The binder covers a patch of β-sheet, with its neighbouring loops, on a DUF4410 domain-containing protein from Burkholderiales. The sheet offers aromatic and small side chains, while the loops carry charges of both signs. Every structure and outcome here is computed, and none is measured by experiment.

The target: MRHLLSATLLVFPLLVNAQDPADATKAQPATKLESFSARTGIVIVKGYSTIGVVNGLGRVSIDVREFRDASNPKSAQYGVSFEVKESGRLERENTSFIDEDEIDSLIRGLDYISKIERNVTTLGNFEAQYKTKGDLSMTVFSGSGGEISLAVSSGRIGKASAYLKLADAEKIRTFLSEAKSVISKAKAAGK

The starting design, a three-helix minibinder of 63 residues: MTEEELLFMMTHKLKFYFPGIDLESARELAKKKIKSYRSAGITDLEDILDDFLEELDEYEKSQ

Modelled complex:
Amino acid sequence: MRHLLSATLLVFPLLVNAQDPADATKAQPATKLESFSARTGIVIVKGYSTIGVVNGLGRVSIDVREFRDASNPKSAQYGVSFEVKESGRLERENTSFIDEDEIDSLIRGLDYISKIERNVTTLGNFEAQYKTKGDLSMTVFSGSGGEISLAVSSGRIGKASAYLKLADAEKIRTFLSEAKSVISKAKAAGK
Amino acid sequence: MTEEELLFMMTHKLKFYFPGIDLESARELAKKKIKSYRSAGITDLEDILDDFLEELDEYEKSQ
Repeated sequence: MRHLLSATLLVFPLLVNAQDPADATKAQPATKLESFSARTGIVIVKGYSTIGVVNGLGRVSIDVREFRDASNPKSAQYGVSFEVKESGRLERENTSFIDEDEIDSLIRGLDYISKIERNVTTLGNFEAQYKTKGDLSMTVFSGSGGEISLAVSSGRIGKASAYLKLADAEKIRTFLSEAKSVISKAKAAGK
Repeated sequence: MTEEELLFMMTHKLKFYFPGIDLESARELAKKKIKSYRSAGITDLEDILDDFLEELDEYEKSQ
């Protein structure tokens, strides 16, 4: 009698309620950058500059974005993008857009997360998560003992995740502040 | 990569794929999965993570 052995076939014993698959009726884009780039019948000029990269288990790259209608060149939409590359054989990646007017709130969320301590609650466990309109999320939770303890995810279902040191939240915050300066200069140049 | 970091990553992914699971239950399931991979002879932590992520990808496709 031969045993069937599959080292890669493992049973997940916990089945939670099946998530109702979203009826993928066409939703409006969650960000102004995405709405701008979805327009048809115009030439869209996409300018960008990479502000910085944070490496860990995976990679986060932060770019400034400028989307401009070629036929109306004084009108442009600004913000940043986060490209999240997951480590591993699947090589998952995804990009989240952050509109210019959301950057300050993301900075404030990162400030809180970068300083979080176990005594934030008297309860036994905690999770702290900041989510953006463009499906970027940043998560810390209790019980993390290693240096890599900040999760950065892009995509509604966590399509791509990178795992960073908690101190990397401050690097990301600094890059976002630099991005605001770059955007301000680009707007002044384009008057 | 440390075992604590592997556990953090696996726990985080479980909470995305099973949104009703609480943190403690996700962590315990991740521990059980690590033990199962080790019993199957997969002991390198990066290989465990890769096999786990592939198993989750297959689960997602079956939904």

Each variant is built on the working design, the best so far, and compared with it. All changes are to the binder.

Are D47→E and L49→Y, both in helix 3, predicted to strengthen or weaken binding? They are predicted to strengthen it. The longer E47 keeps the salt bridge to the target's R89 and also reaches its R2. L49 had no steady partner, whereas tyrosine rests against the target's E86 and hydrogen-bonds to it. Either could explain the gain, and both enter the working design.

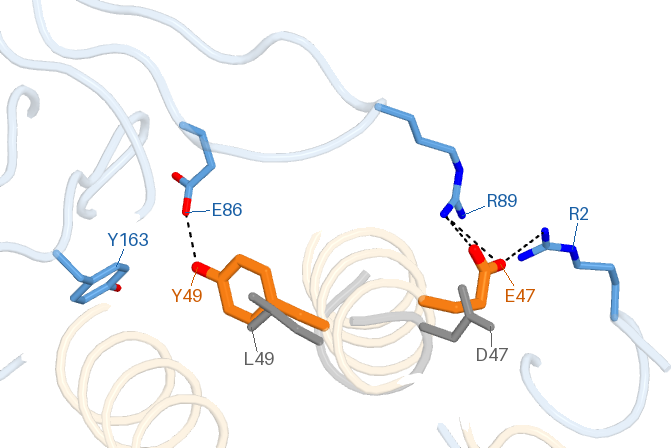
D47→E and L49→Y near the target's R2, E86, R89 and Y163, with old side chains gray, new ones orange and target residues blue. Each close-up shows one of several predicted models, with close polar atoms joined by dashes; the description keeps to bonds found in a majority of the models.

How would binding shift with K15→F in helix 1 and E24→N in helix 2? It would likely weaken sharply. Phenylalanine still lies against the target's E127 but cannot replace lysine's salt bridge. The shorter N24 loses the hydrogen bond to the target's N125, and the binder shifts position.

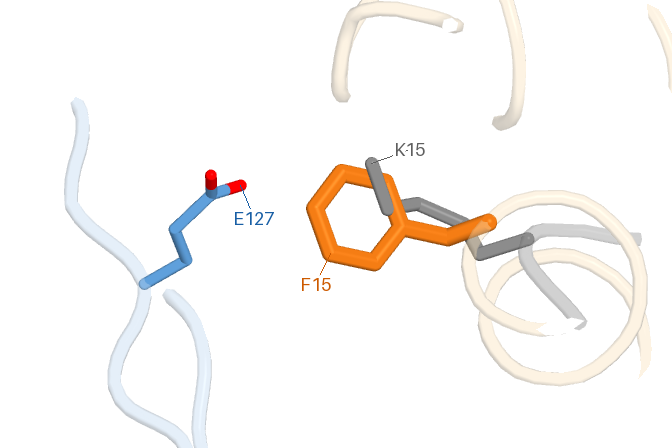
K15→F beside the target's E127.

Would a variant with F8→I, M9→Q and K13→Q in helix 1, plus D50→Y in helix 3, bind better or worse? Far worse, by prediction, with no reliable placement on the target. In the working design, F8 and M9 make nonpolar contacts around the target's Y163, while K13 and D50 pair with its E86 and R89. Losing an aromatic ring and both charges together may be too much.

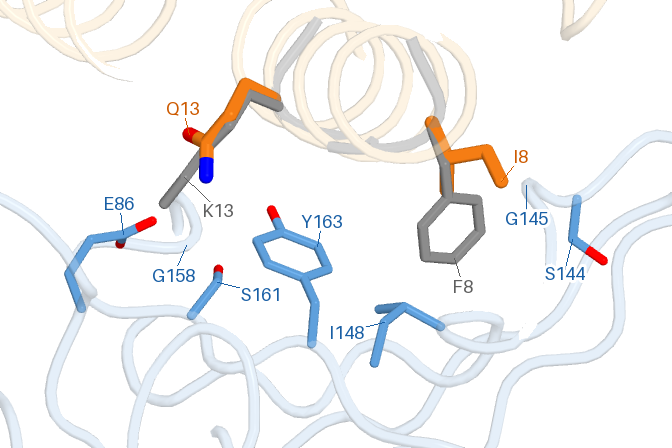
F8→I and K13→Q, laid onto the earlier pose, near the target's E86, I148, G158 and Y163.

Is L23→I in helix 2, with E58→Y in helix 3, predicted to be an improvement? No, it is a large step backward. Isoleucine keeps leucine's contact with the target's F141 and adds its E127, while position 58 has no steady partner either way. Helix 1 loses some contacts, but the size of the drop is largely unexplained.

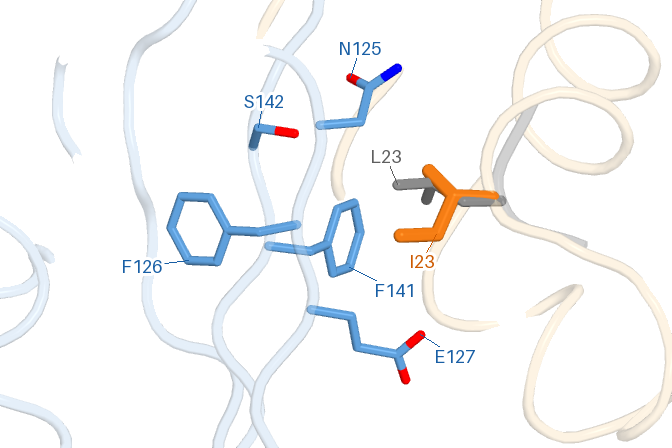
L23→I near the target's E127 and F141.

What would you expect from F8→Y together with D51→N, L56→M and D57→N in helix 3? Probably much weaker binding. Tyrosine hydrogen-bonds to the target's backbone at T139 and S149, but gives up contacts with I148, L150 and A151, and the pose moves. The neutral asparagines forfeit salt bridges to the target's R2, R89 and R92, and M56 only grazes the target's F12, which leucine lay against.

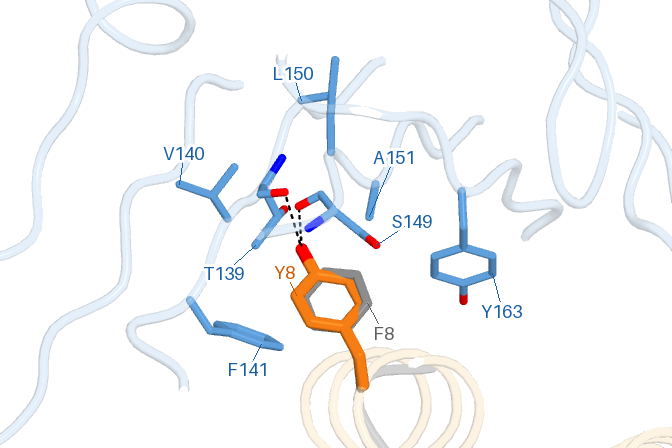
F8→Y among the target's T139, F141, S149 and Y163.

Do E5→L in helix 1 and E58→K harm or help? They harm predicted binding. E5 lay against the target's L57 and I148, whereas leucine only brushes L57, S149 and Y163. K58, like the glutamate before it, finds no steady partner. A greasier side chain does not necessarily fit more snugly.

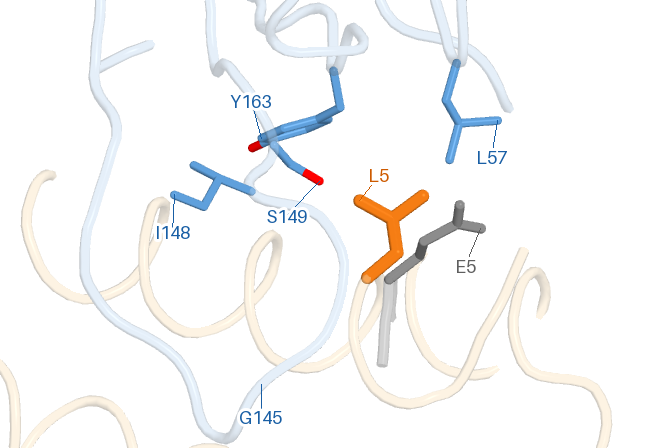
E5→L near the target's L57, I148, S149 and Y163.

Are K13→I and E24→Q, with E54→R and Y59→A in helix 3, predicted to strengthen or weaken binding? To weaken it greatly, leaving the binder's position uncertain. Isoleucine cannot reproduce K13's salt bridge or its hydrogen bonds to the target's G158 backbone and S161. R54 puts a positive charge where glutamate paired with the target's R2 and R89. The other changes alter residues that met the target's N125 and F12, so no single cause stands out.

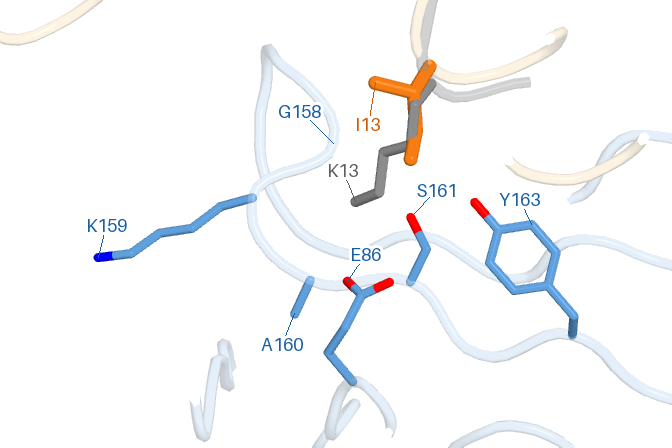
K13→I, laid onto the earlier pose, near the target's E86, G158 and S161.

How would binding respond to F8→I plus E24→Y, L29→F and K33→R in helix 2? It would likely fall a long way. Isoleucine keeps the target's F141 and S149 but loses the rest of the ring's broad footprint, including Y163. Y24 and R33 lose their predecessors' contacts with the target's N125 and F12. F29 trades the target's P13 for V11, F12 and L15, apparently without compensating.

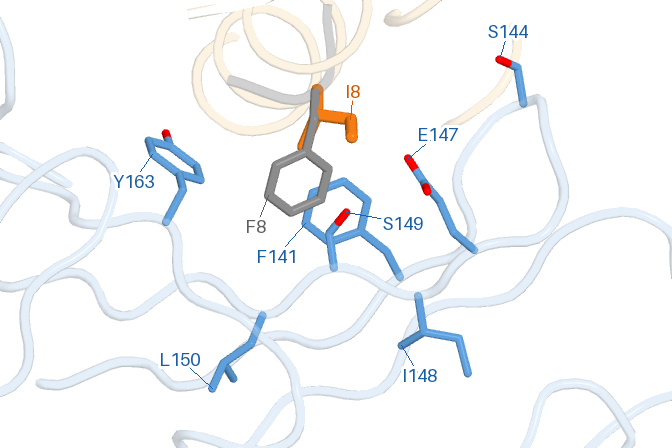
F8→I near the target's F141, S149 and Y163.

Would K13→S with D51→Y bind better or worse than the working design? The prediction is much worse. Serine hydrogen-bonds to the target's Y163 but no longer engages E86, G158 or S161. Tyrosine merely skims the target's R89, where aspartate formed a salt bridge. Charge pairs of both signs disappear, which plausibly explains the loss.

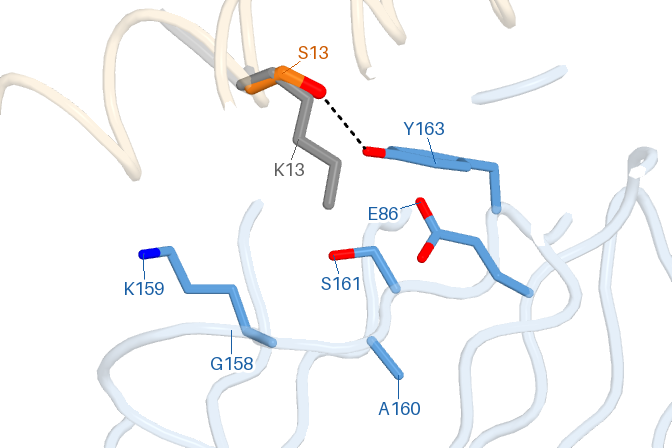
K13→S near the target's E86, G158, S161 and Y163.

Does the combination of K15→G, F18→M, R27→K and D51→E improve predicted binding? No, it sets it far back, and the binder shifts. Glycine loses the salt bridge to the target's E127 and may loosen helix 1. In the following loop, methionine lets go of the target's F12 and V16. In helix 2, lysine drops arginine's hydrogen bond to the target's S142 backbone. E51 still pairs with the target's R89 and gains backbone hydrogen bonds, but loses R2.

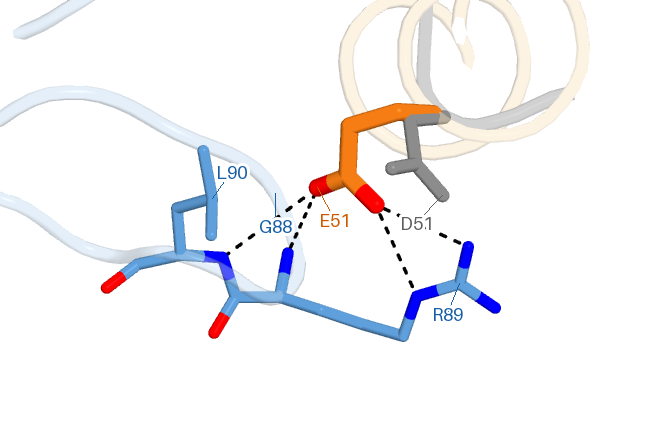
D51→E near the target's G88, R89 and L90, with the old binder laid onto the new pose.

What might M9→I and L14→I in helix 1, with L23→V and E58→M, do to binding? Probably weaken it greatly. I9 and V23 keep their predecessors' partners, and M58 gains the target's L4. However, I14 loses the target's F12, and the binder's K13 loses its hydrogen bond to G158. Isoleucine and valine branch next to the backbone and suit helices less well, which may contribute.

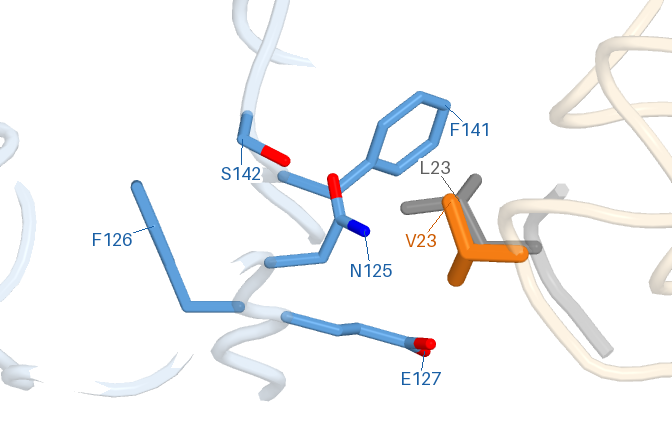
L23→V near the target's E127 and F141.

Do E5→F, R27→H, D51→W and E55→M help or damage predicted binding? They damage it severely, and no trustworthy pose emerges. Rings replace the side chains that met the target's I148, S142 backbone and R89, while E55 in helix 3 had lain against its L9 and F12. Added bulk and lost charge are both plausible causes.

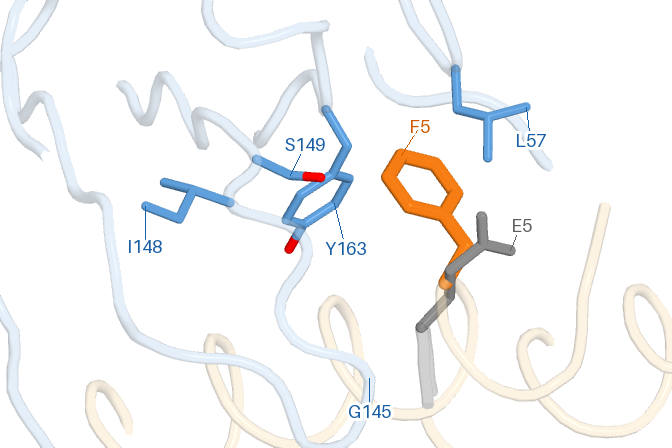
E5→F near the target's L57, I148 and Y163.

Are E5→D and F16→L in helix 1, with K32→R and A40→Q in helix 2, predicted to strengthen or weaken binding? To strengthen it. D5 keeps the target's L57 but loses I148. F16 lay along the target's S153 and R156 to G158, whereas leucine only brushes S153 and S161. R32 has no steady partner, and Q40 adds a light touch on the target's L5 and T8. These thinner contacts do not explain the gain, but all four changes join the working design.

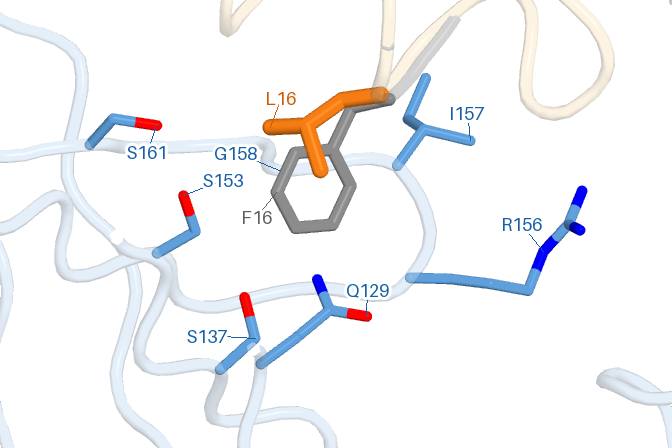
F16→L near the target's S153, R156, I157, G158 and S161.

How would binding shift with E4→S in helix 1 and E46→Q in helix 3? It would probably strengthen. Serine makes no steady contact, but it removes a negative charge from beside the target's E147. Glutamine keeps the contact with the target's G88 and adds a hydrogen bond to S87. Relief of repulsion and the new bond may both help, and both changes are carried forward.

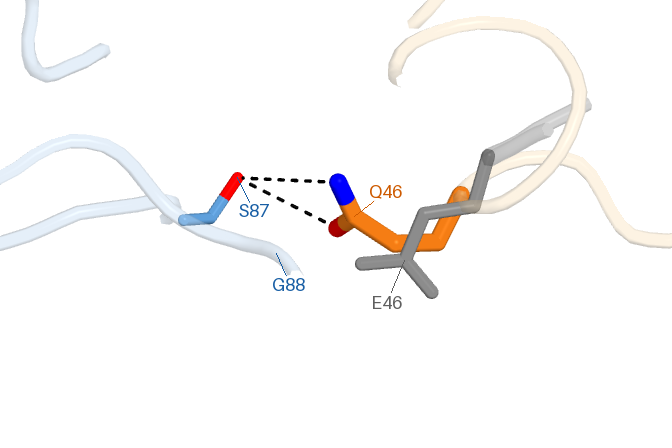
E46→Q beside the target's S87 and G88.

Would K13→F with D50→F bind better or worse? Far worse, according to the prediction, which cannot settle on a pose. The original side chains form salt bridges with the target's E86 and R89 and hydrogen-bond to its backbone. Phenylalanine's ring can do neither.

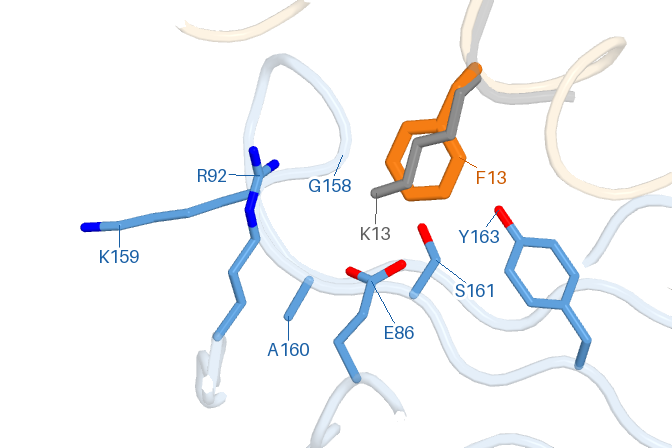
K13→F, laid onto the earlier pose, near the target's E86, R92, G158 and S161.

Is Q46→H with Y49→K a predicted improvement? No, it is a major setback, with no dependable placement. Q46 and Y49 lie against the target's E86 to G88 loop and hydrogen-bond to it. Lysine might seem a natural partner for E86, but the binder's K13 already pairs there, and tyrosine's ring may matter more than another charge.

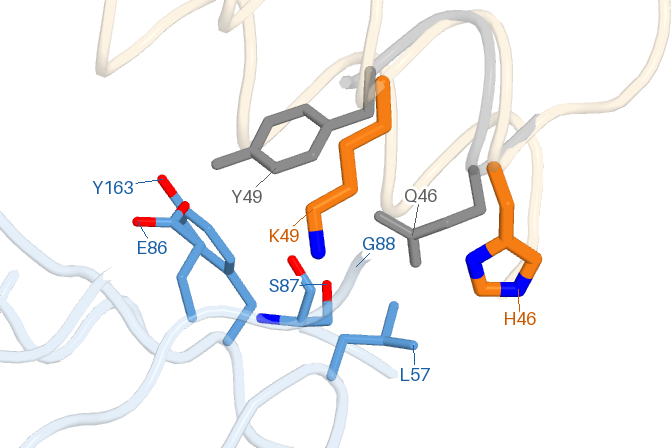
Q46→H and Y49→K, laid onto the earlier pose, near the target's E86, S87 and G88.

What would you expect F8→H and R32→H to do to binding? Probably weaken it. H8 stays against the target's F141 and hydrogen-bonds to S149, but loses A151 and Y163. Position 32 has no steady contact before or after, so the smaller, more polar ring at 8 is the likelier cause.

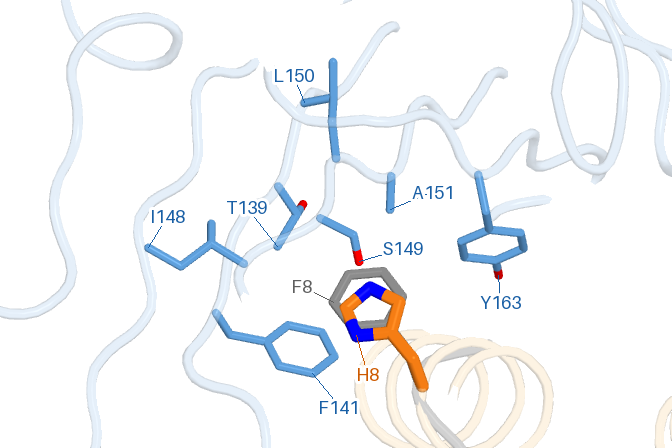
F8→H among the target's F141, S149, A151 and Y163.

The best design overall carries E4→S, E5→D, F16→L, K32→R, A40→Q, E46→Q, D47→E and L49→Y. It is predicted to bind far better than the start, with a confidently modelled interface.

Its sequence: MTESDLLFMMTHKLKLYFPGIDLESARELAKRKIKSYRSQGITDLQEIYDDFLEELDEYEKSQ

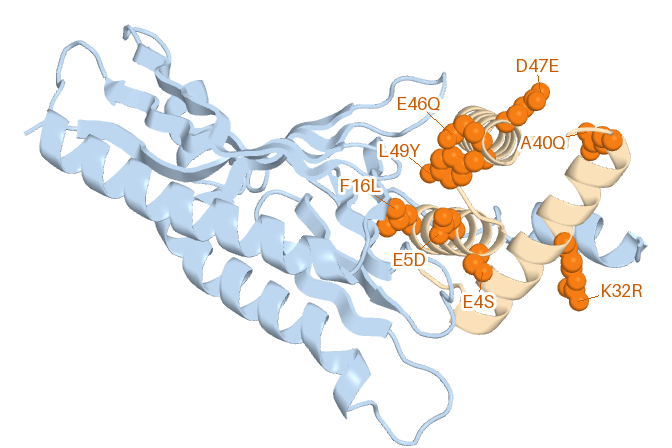
The final complex, with the target pale blue, the binder pale orange and side chains that differ from the start as orange spheres.

The predictions favor a binder that covers the target's F141, A151 and Y163 with a snug, largely nonpolar face. Phenylalanine at binder position 8 anchors it, supported by M9, H12 and L23. Around that face they favor matched charges: K13 and K15 opposite the target's E86 and E127, and acidic residues at 50, 51, 54 and 57 opposite its R89 and R92. Hydrogen bonds from R27, Q46 and Y49 secure the target's loops, and a neutral residue at 4 avoids repelling its E147.

The predictions disfavor replacing F8 or K13, trading the acids of helix 3 for neutral or positive residues, and putting bulky nonpolar groups at 5 or β-branched ones at 23. Because every variant combines changes, these preferences are inferences, firmest where several variants point the same way.